# Tuning a nanobody against CheY

The target is the chemotaxis protein CheY from the Bacteroidota/Chlorobiota group.

Target sequence: MKKKILIIDDDSDIIEALKLFLEAKGYEVKGETKPSKAIELFNSFKPDLAILDVMMDEPDEGFFIAQKIKKINPSCPLIIYSSISKALGYDFAKSEVIVAEDFVDKPADPNVLLDLLNKYLGGSNYD

Starting nanobody, numbered sequentially along the chain: EVQLVESGGGLVKPGGSLRLSCAASGFTFSRNLMFWFRQAPGKEREFVSAIGSSGRTFYADSVKGRFTISRDNAKNSLYLQMNSLRAEDTAVYYCVTILTRGGDPDAYWGQGTLVTVSS

This is the structural model for those sequences.
Amino acid sequence: MKKKILIIDDDSDIIEALKLFLEAKGYEVKGETKPSKAIELFNSFKPDLAILDVMMDEPDEGFFIAQKIKKINPSCPLIIYSSISKALGYDFAKSEVIVAEDFVDKPADPNVLLDLLNKYLGGSNYD
Amino acid sequence: EVQLVESGGGLVKPGGSLRLSCAASGFTFSRNLMFWFRQAPGKEREFVSAIGSSGRTFYADSVKGRFTISRDNAKNSLYLQMNSLRAEDTAVYYCVTILTRGGDPDAYWGQGTLVTVSS
């Protein structure tokens, strides 16, 4: 049974690139570019893991979505995939304002994200 | 030109209060996430608080319940009300925003205002 990955990022090119990469590795993937629709999709798709960029066109929505996802399903691993820490020169992983399992700075090799998916989901066998 | 100018810092006794202000110009203030950061002597910069364009607020655990961030979009101003101040709140406080100009997001930092909490 395929694990379900939700990608929330206002950049459709990033969503499409990650979707193609992760689908080739056996994941079922959905993406959402609009913060206003992200929580609805989270509830209907019921992902096994979420990848979120907090730096979206509506800048306060990313922080809110992260908090809401953890409130709705604390057991769903959340990976922050964002340029926010690099832009600020500050490691938001230590801020505790965003509760997430891991943080990855953009841009990253997609295999970094794949390794984290394997870590939190018990691993699809891949090469 | 982006400018962020902090004010309101000073010397205050433990348990006291201060209100910091940040005057912003050179960008569309009302549509941007605004931050307060601080840096104590000899320490790394530390997140304090953020406020979004919709008015949502976010706080570091160390300041929750004591500090209140706010903004006045008509005056292009950001504020930090600091109550129940402690010696560990001593730091230079910075007003910060992130703007995407020319494709990549960059942070813009004010010059800072010093808060000293001491007996």
């Amino acid at each position: 049974m395929k694990k379900k990955i939700l990608i929330i990022d206002d950049d459709s090119d990033i969503i499409e690139a990650l979707k193609l990469f992760l689908e080739a590795k056996g994941y079922e993937v959905k993406g959402e570019t609009k913060p206003s629709k992200a929580i609805e999709l989270f509830n209907s798709f019921k992902p096994d893991l979420a990848i979120l960029d907090v730096m979206m066109d509506e800048p306060d929505e990313g922080f809110f979505i992260a908090q809401k996802i953890k409130k709705i399903n604390p057991s769903c691993p959340l990976i922050i995939y964002s340029s926010i820490s690099k832009a600020l020169g500050y490691d938001f992983a230590k801020s505790e304002v965003i509760v997430a399992e891991d943080f990855v700075d953009k841009p990253a090799d997609p295999n970094v994200l794949l390794d984290l998916l394997n870590k939190y989901l018990g691993g699809s066998n891949y090469d | 030109e982006v400018q962020l100018v902090e004010s309101g810092g000073g010397l205050v006794k433990p348990g006291g209060s201060l209100r910091l202000s940040c005057a912003a110009s050179g960008f569309t203030f009302s549509r941007n996430l605004m931050f307060w950061f601080r840096q104590a002597p000899g320490k790394e910069r530390e997140f304090v608080s953020a406020i979004g364009s919709s008015g949502r607020t976010f706080y570091a655990d160390s300041v929750k319940g004591r500090f209140t961030i706010s903004r006045d979009n008509a005056k292009n101003s950001l504020y930090l009300q600091m109550n129940s101040l402690r010696a560990e709140d001593t730091a230079v406080y910075y007003c910060v925003t992130i703007l995407t100009r020319g494709g990549d997001p960059d942070a813009y930092w004010g010059q800072g205002t010093l808060v000293t909490v001491s007996s």

Every structure and binding outcome here is a prediction, with no experimental measurement behind it.

## CDR1, CDR2 and the target's acidic loop

The first design makes the substitution S54D in CDR2, where the binder's Ser54 hydrogen-bonds to the target's Asp60. With this change, predicted affinity falls below that of the starting nanobody, our baseline. Asp54 rests against the target's Phe64 and makes no hydrogen bond to Asp60. A negative charge is probably unwelcome beside the target's acidic Asp60 and Glu61, and Ser54 stays.

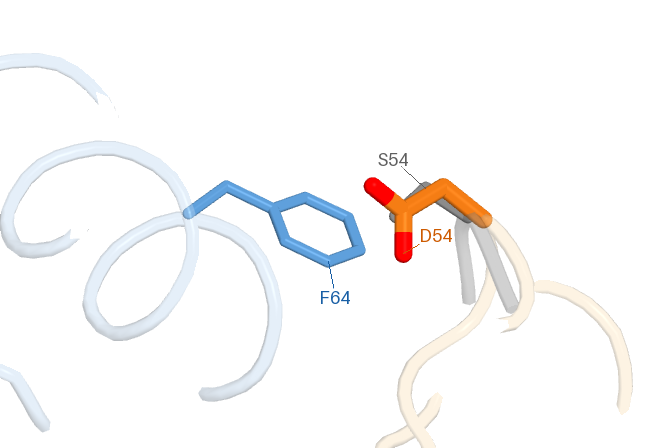
S54D near the target's Phe64, with the old binder laid onto the new pose, the old side chain gray, the new one orange and the target blue. Only one of the repeated predictions is pictured each time, with dashes for its possible hydrogen bonds; the description keeps to bonds found in a majority of the models.

In CDR1, L33F replaces a leucine that touches the target's Pro59. The resulting binder is expected to grip less firmly than the baseline. Phe33 contacts the target's Asp60 and Phe63 instead, and the binder's Ser54 loses a hydrogen bond to Asp60. The ring may be too bulky to fit without disturbing its neighbors.

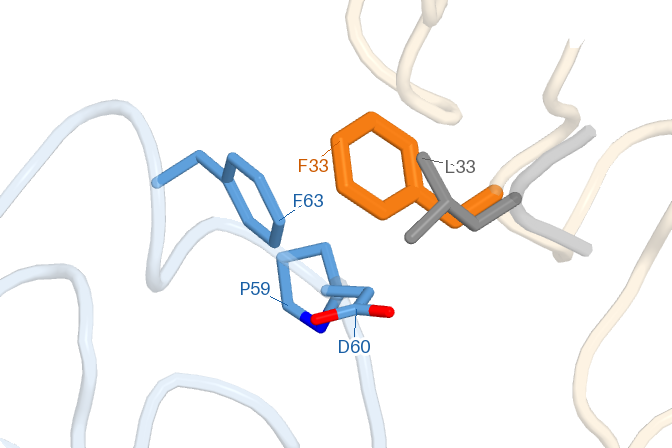
L33F beside the target's Pro59, Asp60 and Phe63.

Next come G52A and R56L together. Gly52 only grazes the target's Asp60, while Arg56 forms salt bridges with Asp60 and Glu61 and lies against Phe64. This variant underperforms the baseline in predicted binding. No reliable pose emerges, so contacts cannot explain the result, although removing a positive charge beside an acidic loop is a plausible cost.

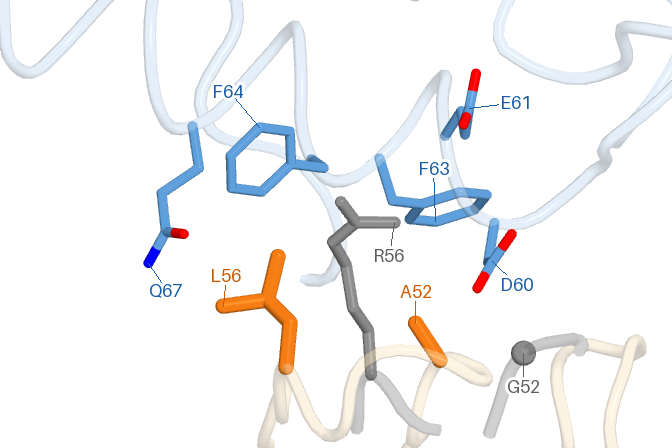
G52A and R56L with the target's Asp60, Glu61, Phe63, Phe64 and Gln67.

S53H changes a serine that just brushes the target's Asp60. With histidine here, affinity is predicted to stay about the same. His53 hydrogen-bonds to Asp60 and reaches the target's Glu58, but exposed polar contacts may only repay the cost of displacing water. The baseline is unchanged.

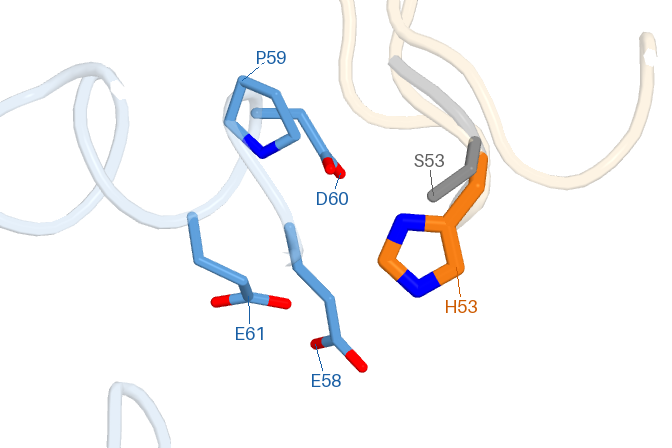
S53H alongside the target's Glu58, Pro59, Asp60 and Glu61.

## Around the target's Phe63 and Ala87

A107M lengthens a CDR3 alanine that sits against the target's Leu88. It yields a binder predicted to hold on far less firmly than the baseline. The complex cannot be modelled with confidence, but one reading is that this spot has room for a methyl group and little more.

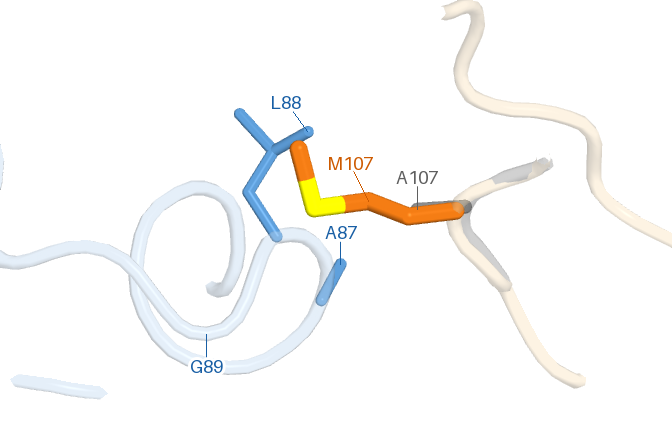
A107M laid onto the earlier design's pose, with the target's Ala87, Leu88 and Gly89.

The next design pairs S54I with F58Y. Ser54 hydrogen-bonds to the target's Asp60, and Phe58 lies among the target's Asp60, Phe63, Gln67 and Val97. The variant's computed binding outperforms the baseline, and both substitutions carry forward.

Tyr58 keeps the contacts with Phe63, Gln67 and Val97 and adds hydrogen bonds to the target's backbone at Asp60 and Phe64. Ile54 hardly reaches Asp60, but the binder's Ser53 picks up a backbone hydrogen bond to it. The binder's Leu33 and Phe35 gain contacts with the target's Phe63 and Phe92, respectively, while Arg56 loses its bridge to Glu61. The tyrosine hydroxyl is an appealing explanation, though neither substitution is tested alone.

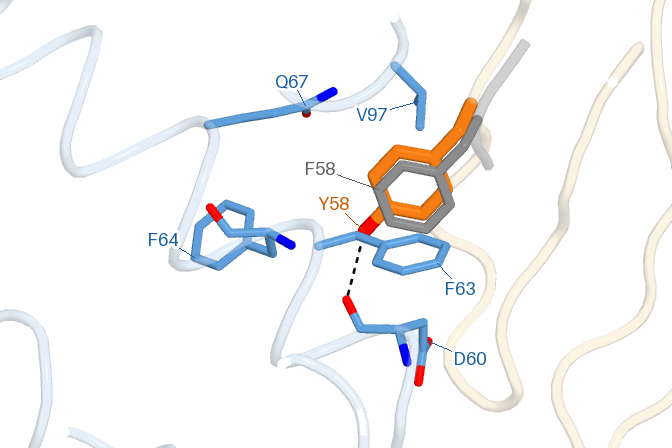
F58Y among the target's Asp60, Phe63, Phe64, Gln67 and Val97.

Y58H exchanges that hydrogen-bonding tyrosine, while P105N replaces a CDR3 proline resting on the target's Ala87. With both in place, affinity is expected to decrease. His58 still touches the target's Phe63 and Val97 but lacks the Gln67 contact and the backbone hydrogen bonds. Asn105 hydrogen-bonds to the target's Ser83, and the binder's framework Phe47 loses its backbone hydrogen bond to the target's Tyr90. Histidine's shorter reach or the loss of proline's rigidity could be responsible.

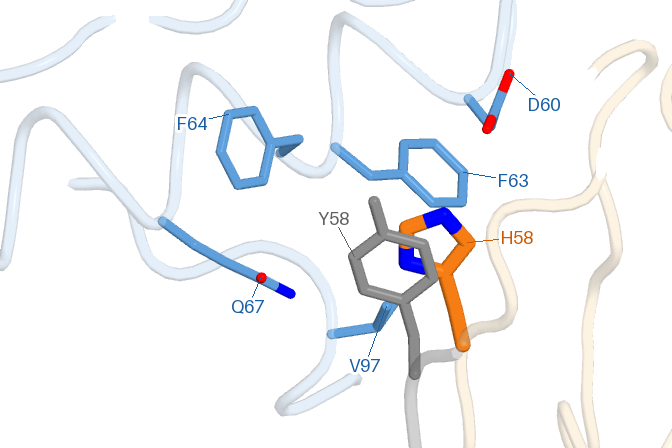
Y58H with the target's Asp60, Phe63, Phe64, Gln67 and Val97.

Y58W alone swaps the same tyrosine, with its bonds to the target's backbone, for tryptophan. The modelled grip is far weaker than the baseline's. Trp58 touches the target's Asp60, Phe63 and Val97 without making those bonds. The Phe47 bond to Tyr90 goes too, as does the salt bridge from the binder's Glu44 to the target's Lys94. The larger ring seems to unsettle distant parts of the interface, and Tyr58 stays.

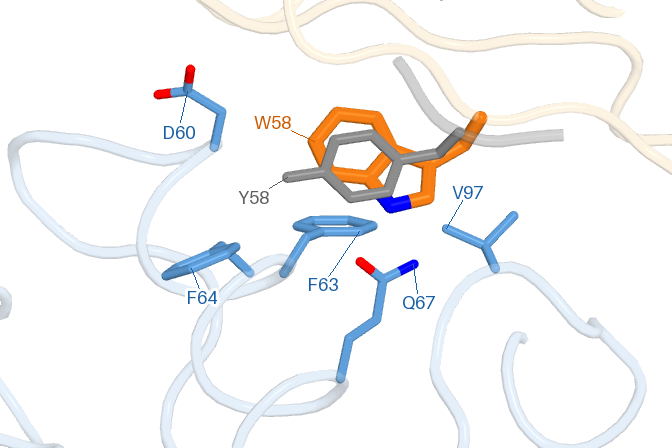
Y58W against the target's Asp60, Phe63, Phe64, Gln67 and Val97.

F35E and P105F alter a phenylalanine that contacts the target's Phe63 and Phe92 and the proline on its Ala87. In predicted binding, the pair falls far short of the baseline. There is no trustworthy pose to inspect. Burying a carboxylate among aromatic rings is probably costly, though Phe105 may contribute as well.

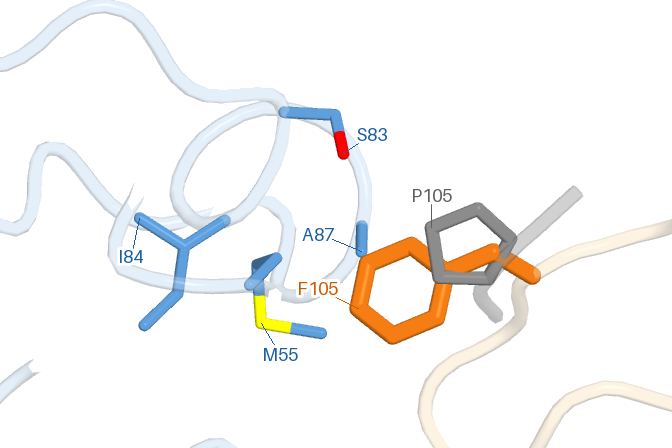
P105F laid onto the earlier design's pose, near the target's Met55, Ser83, Ile84 and Ala87.

L33Y revisits the leucine that now touches the target's Pro59 and Phe63. With tyrosine here, computed affinity drops. Tyr33 contacts Asp60 and Phe63 and hydrogen-bonds to the latter's backbone, but the binder loses its links from Phe35 to Phe92, Glu44 to Lys94 and Phe47 to Tyr90. Both aromatic replacements trail leucine, which suggests that a ring fits poorly here even when it adds a hydrogen bond.

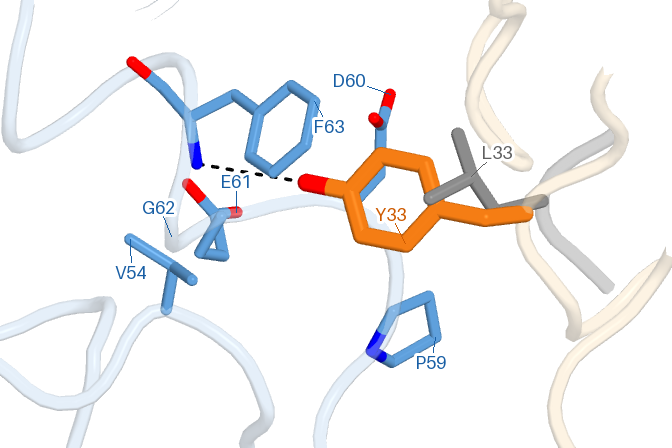
L33Y with the target's Val54, Pro59, Asp60, Glu61, Gly62 and Phe63.

## Along CDR3

R101E and D106L come as a pair. Arg101 has no lasting contact with the target, and Asp106 only skims the target's Ala87. Together they yield a binder predicted to grip more firmly, which becomes the baseline.

Glu101 and Leu106 engage the target no more than their predecessors, although the binder's Arg56 regains its salt bridge with the target's Glu61. Local contacts do not explain the gain, which might come from a change in CDR3's preferred shape.

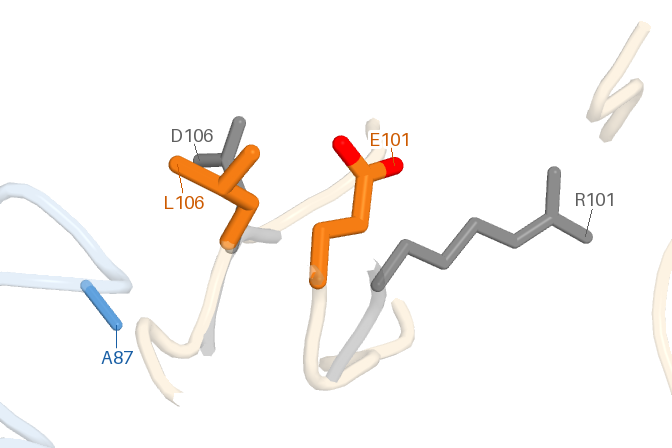
R101E and D106L with the target's Ala87.

I98F replaces an isoleucine nestled against the target's Met55 and Leu88, and L106M changes the leucine near its Ala87. This variant's modelled binding badly underperforms the baseline. Phe98 keeps both contacts and adds the target's Pro59, while Met106 makes no consistent contact. However, the binder's Leu33 parts from Phe63, Phe35 parts from Phe92, and Phe47 loses its bond to Tyr90. Extra bulk at position 98 may prop the surfaces apart, but the pair leaves that unproven.

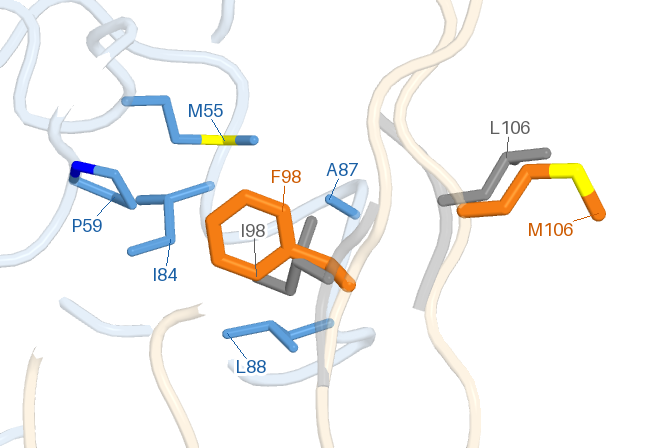
I98F and L106M with the target's Met55, Pro59, Ile84, Ala87 and Leu88.

L106Y changes only the leucine that skims the target's Ala87. Affinity is expected to stay roughly level. Tyr106 is just as peripheral, so this position appears to tolerate a larger side chain, which points tentatively to Phe98 as the previous design's problem. The baseline keeps Leu106.

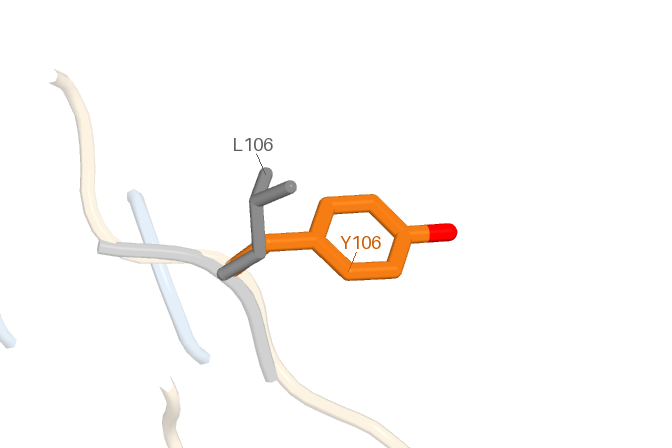
L106Y, with no target residue close enough to be drawn.

## CDR2 opposite the target's Asp60 and Glu61

I54S and R56N return to CDR2. In the current baseline, Ile54 makes a backbone hydrogen bond to the target's Asp60, and Arg56 pairs with Glu61 while lying against Phe64. The new binder is predicted to grip much less firmly.

Ser54 hydrogen-bonds to both acidic residues and Asn56 still touches Phe64, but the salt bridge is gone, along with the Phe47 bond to Tyr90. Neutral hydrogen bonds seem a poor replacement for arginine's charge and reach.

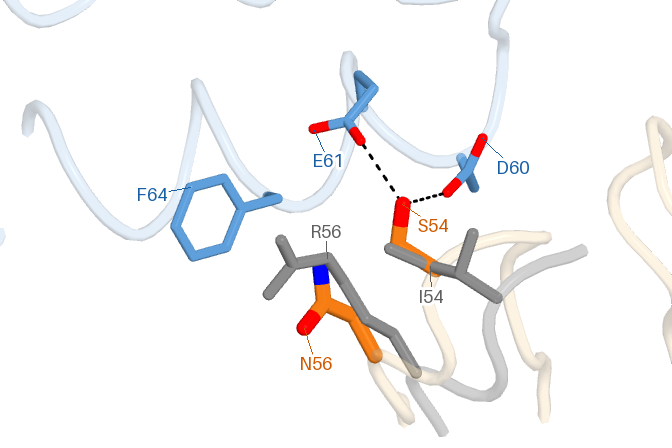
I54S and R56N beside the target's Asp60, Glu61 and Phe64.

R56S changes only that arginine, the partner of the target's Glu61 and Phe64. The variant's computed binding lags far behind the baseline. Ser56 makes no stable contact and the pose shifts, costing the binder its links from Leu33 to Pro59 and Glu44 to Lys94, plus the Phe47 bond to Tyr90. This single substitution suggests that Arg56 helps hold the whole nanobody in position.

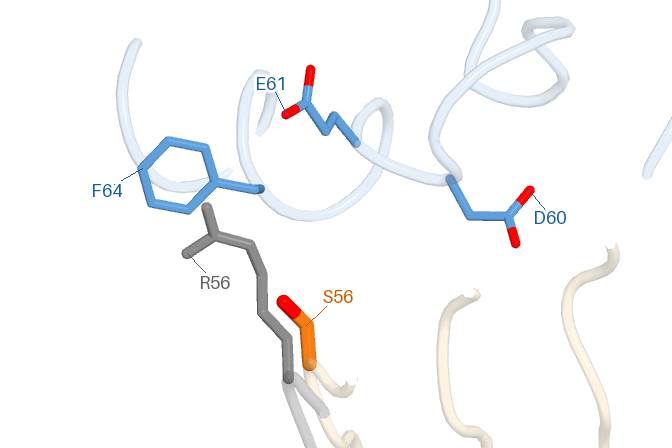
R56S near the target's Asp60, Glu61 and Phe64.

G52N adds a side chain where glycine makes only glancing contact with the target's Asp60. With asparagine here, affinity is predicted to increase, and the substitution is kept.

Asn52 rests on Asp60 and hydrogen-bonds to its backbone and to the target's Glu61. The binder's Ile54 and Arg56 also settle against Glu61. Leu33 trades its Pro59 contact for a backbone hydrogen bond to Asp60, while Tyr58 gives up its own bond to that residue. A compact amide probably suits this polar loop because it can donate hydrogen bonds, which the methyl group of the earlier Ala52, tested only alongside R56L, cannot.

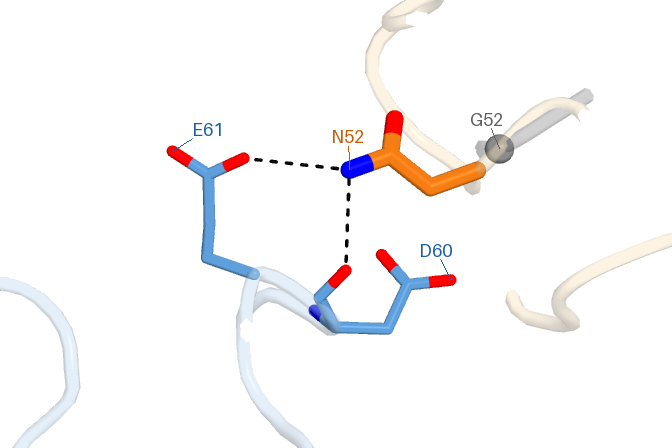
G52N with the target's Asp60 and Glu61.

## The whole interface

The best design carries G52N, S54I, F58Y, R101E and D106L. Its predicted binding is far better than the starting nanobody's, and its interface is modelled with confidence.

Final sequence: EVQLVESGGGLVKPGGSLRLSCAASGFTFSRNLMFWFRQAPGKEREFVSAINSIGRTYYADSVKGRFTISRDNAKNSLYLQMNSLRAEDTAVYYCVTILTEGGDPLAYWGQGTLVTVSS

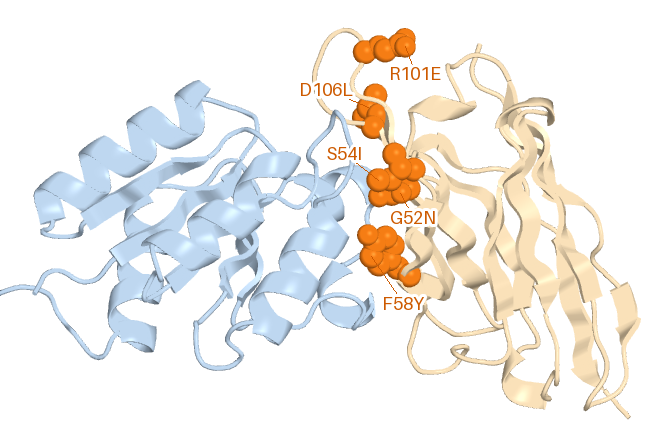
The final complex, with the target pale blue, the binder pale orange and the side chains that differ from the start as orange spheres.

At the target's Asp60 and Glu61, the predictions favor hydrogen-bond donors and a long, positive side chain: the binder's Asn52, Ser53 and Arg56. Every design that replaces Arg56 fares worse, as does the one with an acid at position 54. At position 58 they favor tyrosine, whose ring meets the target's Phe63 and Val97 while its hydroxyl can reach the backbone.

Across the hydrophobic surface, they favor keeping the binder's aliphatic Leu33 and Ile98, small Ala107 and aromatic Phe35. The framework takes part too, with Phe37, Phe47 and Trp109 covering the target's Leu88, Tyr90 and Phe92, and Glu44 pairing with Lys94. Binder positions 101 and 106 appear to act indirectly.

The changes to avoid are rings at position 33, tryptophan at 58 and a long side chain at 107, and probably also bulk at 98 or charge at 35. Many designs with weaker predicted binding lose the backbone hydrogen bond between the binder's Phe47 and the target's Tyr90, so a new contact looks most useful when it leaves the framework seated.